# Fitting a nanobody to an integron protein from Aurantiacibacter gangjinensis

The nanobody covers a patch of largely hydrophobic strands, bordered by aspartate-rich loops, on an integron protein from Aurantiacibacter gangjinensis. All structures and binding changes here come from computational prediction, not measurement.

Target sequence: MLVAPGVAAHDPADAQPVMIGLDGPNLDACGGYGEVDPLDPDGDNFLAVRAAPTTRSSIMDRIHTGQGLLFCDVDGDWVGVVYRGEGQDDWDCGTNINLPEPREYHGPCRHGWVHGDYVTLLIG

Starting nanobody: EVQLVESGGGLVQAGGSLRLSCAASGFTISGKKSTWYRQAPGKEREWVAAIRSGGSTKYADSVKGRFTISRDNSKNTVYLQMNSLKPEDTAVYYCNVFFLSSSRRITNYWGQGTQVTVSS

Co-folded model of the target and the binder:
Amino acid sequence: MLVAPGVAAHDPADAQPVMIGLDGPNLDACGGYGEVDPLDPDGDNFLAVRAAPTTRSSIMDRIHTGQGLLFCDVDGDWVGVVYRGEGQDDWDCGTNINLPEPREYHGPCRHGWVHGDYVTLLIG
Amino acid sequence: EVQLVESGGGLVQAGGSLRLSCAASGFTISGKKSTWYRQAPGKEREWVAAIRSGGSTKYADSVKGRFTISRDNSKNTVYLQMNSLKPEDTAVYYCNVFFLSSSRRITNYWGQGTQVTVSS
Repeated sequence: MLVAPGVAAHDPADAQPVMIGLDGPNLDACGGYGEVDPLDPDGDNFLAVRAAPTTRSSIMDRIHTGQGLLFCDVDGDWVGVVYRGEGQDDWDCGTNINLPEPREYHGPCRHGWVHGDYVTLLIG
Repeated sequence: EVQLVESGGGLVQAGGSLRLSCAASGFTISGKKSTWYRQAPGKEREWVAAIRSGGSTKYADSVKGRFTISRDNSKNTVYLQMNSLKPEDTAVYYCNVFFLSSSRRITNYWGQGTQVTVSS
């Protein structure tokens, strides 16, 4: 039995890590919470989570309408997000902490880049 | 200095129409994603419609075919044309403009809301 959260092809040359702690040491490491907008059920019906803030990078995950996302980073038109994968029982992605300096996200949750046109910031 | 101001709400009979406006000042809405939300008493805020940076639109199933979102860049305003209104459309309607800056910042503005009341 393989227990593998969404495993995608890894290409270090294509990847750009999601940074956390960018809002400063007195705020949570990811300051915003939002979700994926309604998607076209007759189209792709998913939002690609990319390895870098470009459609030329690898798709790391496919997420759907209403997926909750922590908004942590920004590059161009793209949001660096952290989120619970399907089947994760724990909510805690390790981002509700204060960091003295920004750092790459290496916690237990999934992460990557989504295009800002398809998400809405609800809190923060 | 930065504001989003919704207007155009009011009391209307079922089957009627209203046009909501979301006027932006202090920044330009061209090329920026804009979204209408609504919230009825005792309910969670509901996504209604969006116009994306490139102009494509998306609607909630409950309003598709009755509501039309549009953006007039020359007036720096987003509109929601609401036709064939139903009592279930009664809510405070909120405009949201969301954009990302080159300085690694998320900018997220909400208006104060405008009340729509649809009487049966």

Numbering runs sequentially along each chain, without an antibody scheme. The binder's CDR1 and CDR2 loops meet target D37 and D117, while CDR3 covers target F71, V74 and L121. Every mutation is in the binder, and each mutant is built on and compared with the working design, initially this starting sequence.

## 1. R52E, R105I, I106V

In CDR2, R52 rests against target D117 and Y118. In CDR3, R105 grazes target V74, and I106 lies on target F71 and V74. Predicted affinity falls sharply. No reliable binding pose emerges. A glutamate beside target D117 may be repelled, though the three mutations cannot be separated.

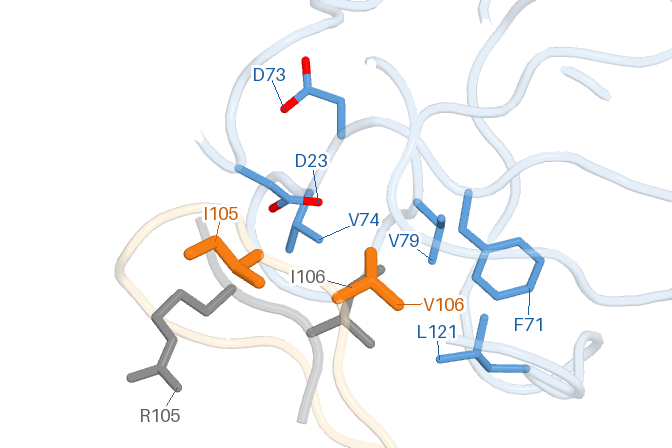
I106V and R105I near target F71 and V74, with old side chains gray, new ones orange and target residues blue. Dashes in these pictures mark polar contacts in a single prediction; the description keeps to bonds found in a majority of the models.

## 2. K33N, N96S, F98M

K33 in CDR1 forms a salt bridge with target D37 and hydrogen bonds with target V119 and T120. In CDR3, N96 brushes target T120, and F98 contacts target F71, G116 and L121. The combination is computed to be strongly unfavorable. Its placement is uncertain, but the short, neutral asparagine cannot replace lysine's salt bridge, a plausible cost.

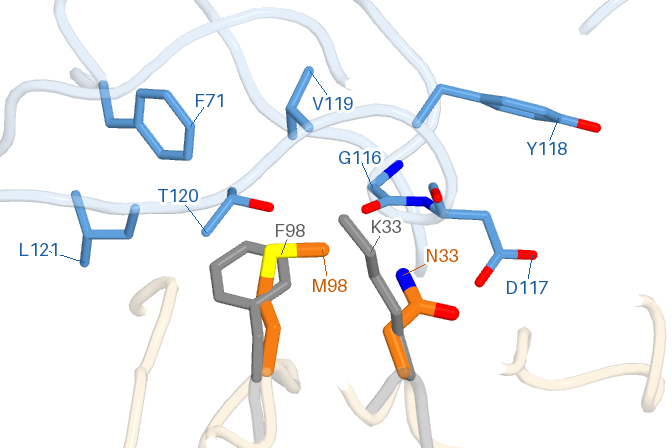
F98M and K33N overlaid on the earlier pose, near target F71 and G116 through L121.

## 3. N108A

N108 in CDR3 touches target L121 and hydrogen-bonds to its backbone. With alanine, predicted affinity rises. A108 still touches L121 and makes a backbone-to-backbone hydrogen bond with target G124, while binder N96 takes up bonding to the L121 backbone. The smaller side chain may let the chains settle closer. N108A enters the working design.

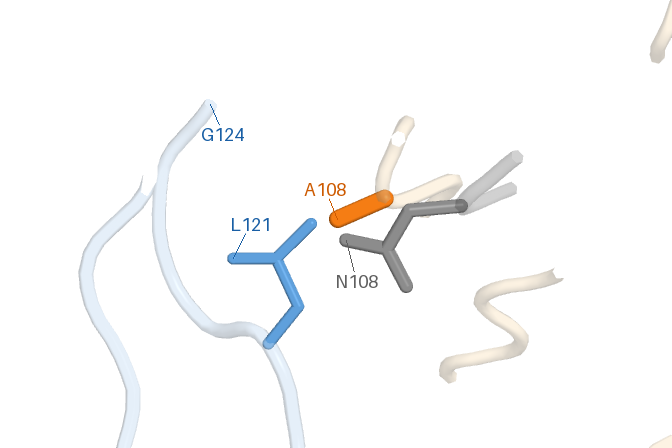
N108A beside target L121 and G124.

## 4. K33R, F98L, R104I

K33 pairs with target D37, and F98 covers target F71 and V119 through L121. R104 in CDR3 touches target L22 and forms a salt bridge with target D73. The modelled interaction gets much weaker. R33 preserves lysine's contacts, but L98 retains only target L121, and I104 has no stable partner. The lost salt bridge probably contributes, though it need not explain the whole drop.

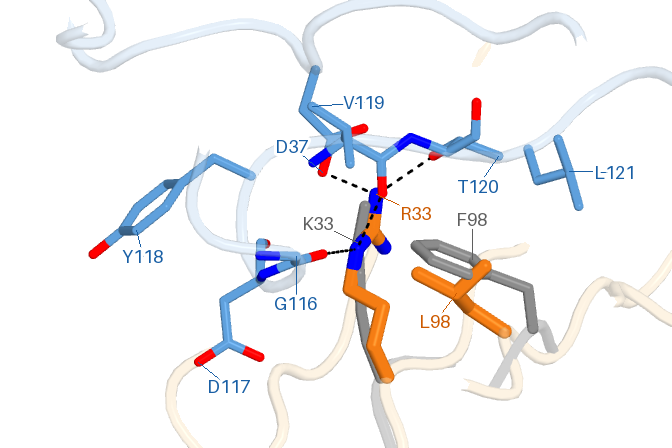
K33R and F98L near target D37 and G116 through L121.

## 5. R104L

This time R104, the partner of target L22 and D73, changes alone. Predicted affinity falls. Leucine makes no lasting contact, and binder A108 loses its bond to target G124. Position 104 seems to need charge or reach that leucine lacks.

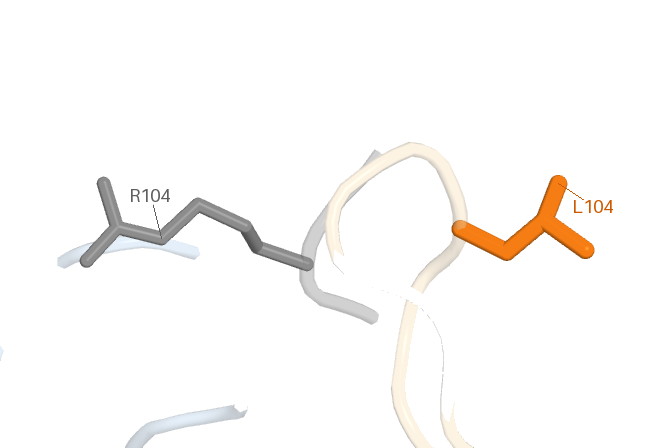
R104L, with the old binder overlaid on the new pose and no target residue near enough to draw.

## 6. S53R, F98Y, T107A

S53 in CDR2 hydrogen-bonds to target D117, F98 lies over target F71 and V119 through L121, and T107 in CDR3 skims target L121 and G124. Together the mutations are computed to be favorable. R53 forms salt bridges with target D77 and D117. Y98 keeps the ring's packing and adds hydrogen bonds to the backbone of target G116 and V119, while A107 stays peripheral. Either set of polar contacts could help, but neither is isolated. All three mutations are carried forward.

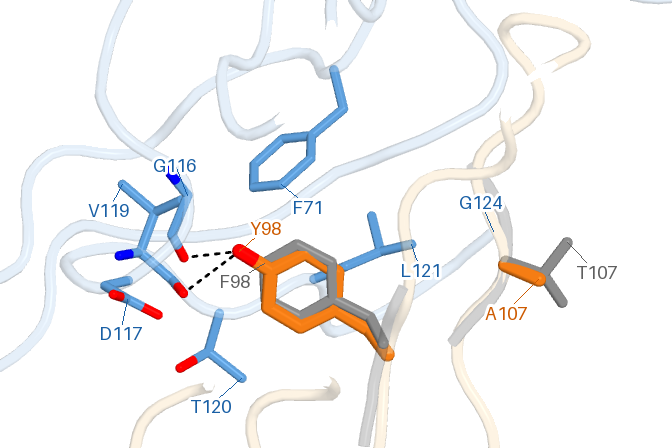
F98Y and T107A near target F71, G116, V119, L121 and G124.

## 7. K58Y

K58 in CDR2 leans on target L39. With tyrosine, the modelled interaction gets weaker. The ring only grazes target P38, and binder W47 loses contact with target D37. A flexible, positive side chain probably suits this acidic loop better.

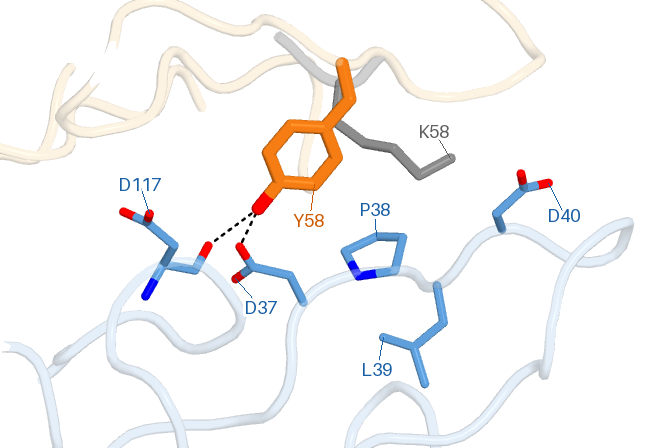
K58Y beside target D37, P38, L39 and D40.

## 8. Y98L

Y98 covers target F71 and V119 through L121, and bonds to the target backbone. Predicted affinity is essentially unchanged. Leucine packs against target G116 and L121 without those hydrogen bonds, suggesting that hydrophobic filling is enough here. The working design keeps tyrosine.

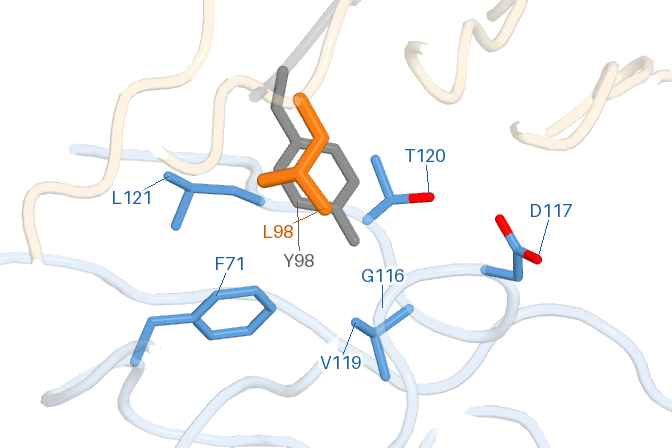
Y98L near target F71, G116 and L121.

## 9. T35L, A50Q, S101E

T35 in CDR1, A50 in CDR2 and S101 in CDR3 lightly touch target T120, D37 and V74, respectively. This mutant is computed to be highly unfavorable. It has no dependable pose. Larger residues at 35 and 50 may crowd the interface, and glutamate brings negative charge toward an acidic target.

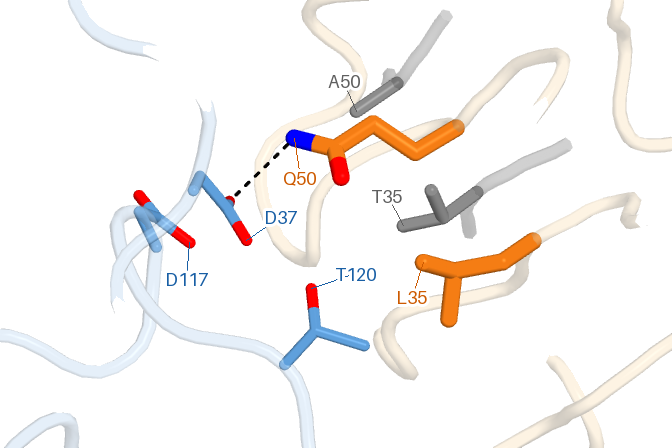
A50Q and T35L near target D37, D117 and T120.

## 10. K33N, R52L, R104L

K33, R52 and R104 meet target D37, D117 and D73, respectively. Predicted affinity falls steeply, and the binder cannot be placed with confidence. Stripping positive partners from three aspartates at once is the likely cause.

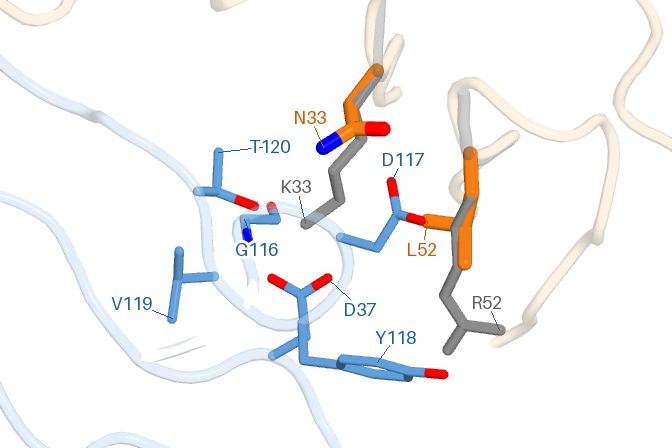
K33N and R52L overlaid on the earlier pose, near target D37, D117 and Y118.

## 11. T35Y, A107W

T35 just reaches target T120, and A107 sits at the edge of target L121 and G124. The modelled interaction becomes far weaker. No convincing pose remains, perhaps because one or both rings lack room. Light contact does not guarantee spare space.

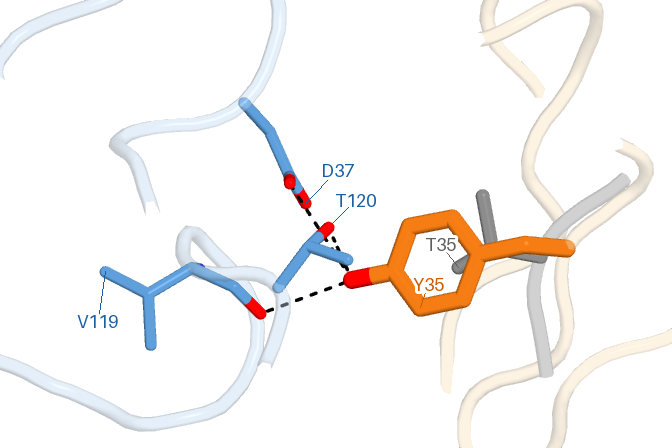
T35Y near target D37, V119 and T120.

## 12. T35L, L100M, R104M

T35 borders target T120, L100 in CDR3 nestles against target V74, D77 and V79, and R104 pairs with target D73. There is a large fall in predicted affinity, with no trustworthy pose. Losing R104 probably contributes, as in mutant 5. Every mutant enlarging T35 has also fared badly, though always alongside other mutations.

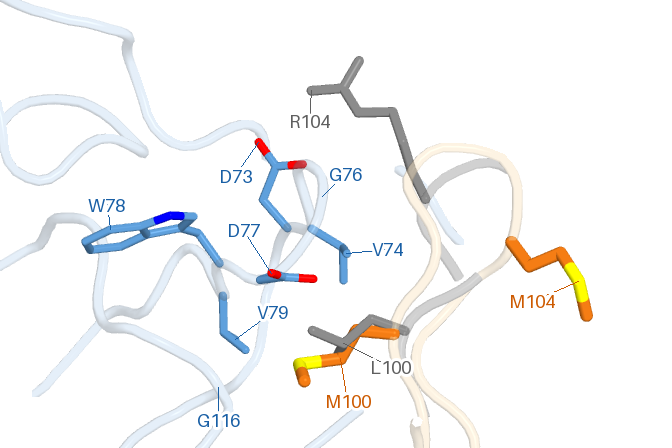
L100M and R104M near target D73, V74, D77 and V79.

## 13. Y98M

Methionine replaces the ring that spans target F71 and V119 through L121. The modelled interaction holds about level. M98 contacts target G116 and V119 through L121, and binder Y37 gains a hydrogen bond to target E35. As with leucine, a nonaromatic hydrophobic residue appears sufficient. Y98 stays.

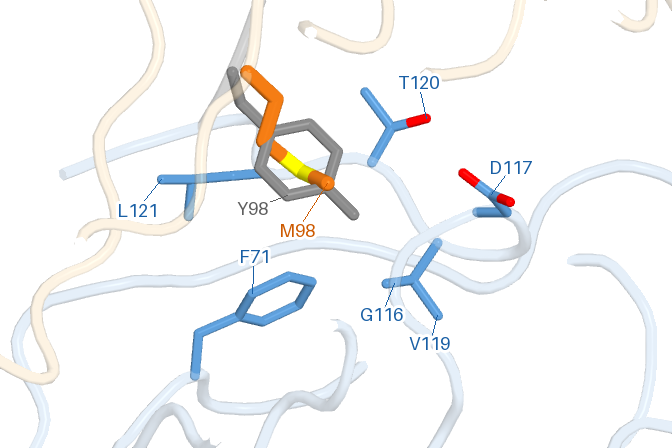
Y98M near target F71, G116, V119, T120 and L121.

## 14. N96K

N96 hydrogen-bonds to the backbone of target L121. Lysine here is computed to be very unfavorable. The pose is unresolved, but lysine may be too long, or its charge too costly to bury against the strand. An acidic target does not welcome positive charge everywhere.

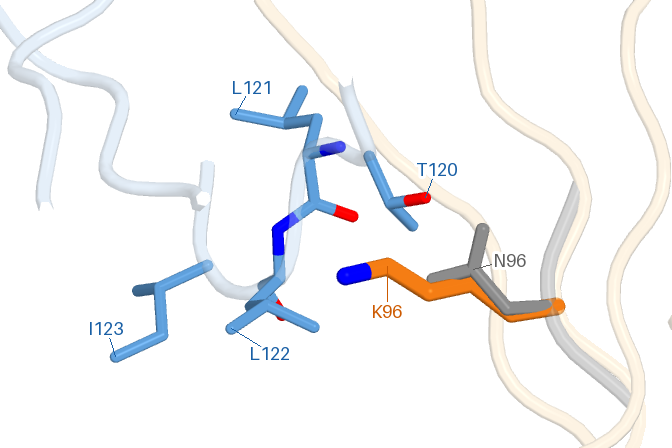
N96K overlaid on the earlier pose, beside target T120 through I123.

## 15. I106A, A107N

I106 presses against target F71, V74 and L121, while A107 skims target L121 and G124. Predicted affinity rises. Both new residues make only glancing contact, but binder A108 regains the backbone bond to target G124 that was lost in mutant 6. Less bulk at 106 may let CDR3 settle, although A107N could also contribute. Both join the working design.

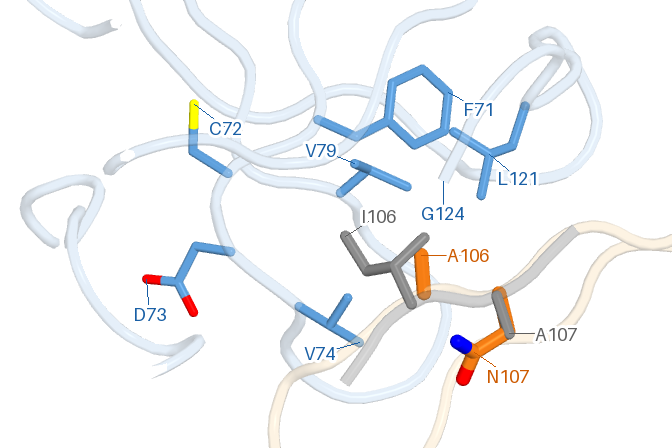
I106A and A107N near target F71, V74, L121 and G124.

## 16. R105L, N107H

R105 now forms a salt bridge with target D23 and bonds to the backbone of target L22, while N107 brushes target L121 and G124. The pair is computed to be roughly neutral. L105 lies against target L22 and D23, H107 stays marginal, and binder R104 gains a backbone bond with target V74. These gains may offset the lost salt bridge. Neither mutation is kept.

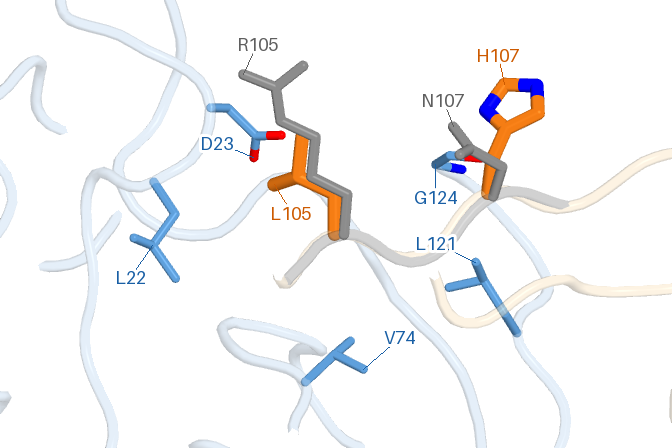
R105L and N107H near target L22, D23, L121 and G124.

## 17. R53T

R53 pairs with target D77 and contacts target D117. Predicted affinity hardly moves. Threonine gives up the salt bridge but hydrogen-bonds to D117 through both backbone and side chain, which apparently compensates. The working design retains R53.

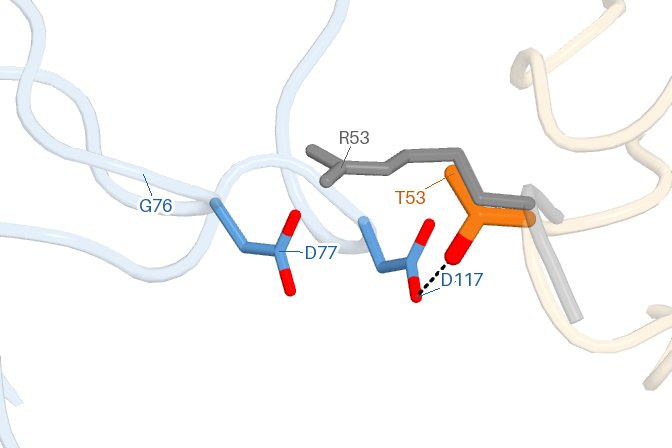
R53T near target G76, D77 and D117.

## 18. R53S, A106I, A108D

R53 engages target D77 and D117, A106 grazes target F71 and V74, and A108 touches target L121 and bonds to target G124. The modelled interaction gets markedly weaker. I106 restores packing, but the D77 salt bridge and G124 bond disappear. Two mutations return to residues present in mutant 3, which casts suspicion on A108D: its carboxylate may be repelled near the target's C-terminus. That effect is not isolated.

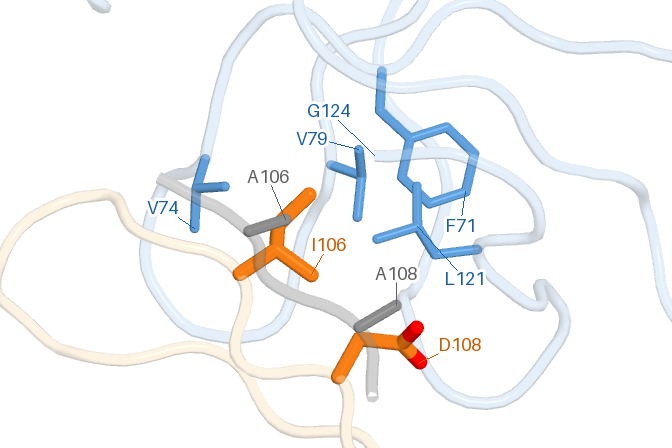
A106I and A108D near target F71, V74, L121 and G124.

## What this target wants

The best design is mutant 15, carrying S53R, F98Y, I106A, T107N and N108A relative to the start. Its predicted affinity is far higher, and its interface is confidently modelled.

Final nanobody: EVQLVESGGGLVQAGGSLRLSCAASGFTISGKKSTWYRQAPGKEREWVAAIRRGGSTKYADSVKGRFTISRDNSKNTVYLQMNSLKPEDTAVYYCNVYFLSSSRRANAYWGQGTQVTVSS

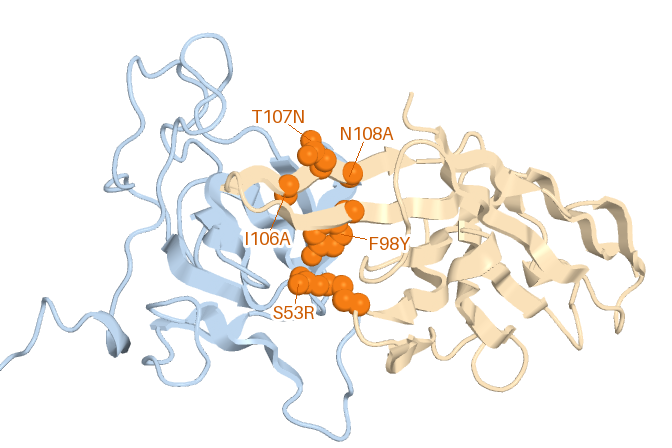
The final complex, with the target pale blue, the binder pale orange and side chains that differ from the start as orange spheres.

The predictions favor positive binder residues along the acidic rim: K33 at target D37, R52 at target D117, K58 by target L39 and R104 at target D73. Single mutations support K58 and R104, whereas the evidence for K33 and R52 comes from contacts and combinations.

Over the strands, they favor hydrophobic cover. Tyrosine, leucine and methionine all serve at binder position 98, with further packing from L100 and framework residues Y37, W47 and W110. Binder N96 and A108 bond to the target backbone, and the best design pairs them with a small residue at 106. Position 53 accepts arginine or threonine, both bonding to target D117.

The predictions argue against lysine at 96, tyrosine at 58 and hydrophobic replacements for R104. Less certainly, they also disfavor extra bulk at 35 and acidic residues at 52 or 108.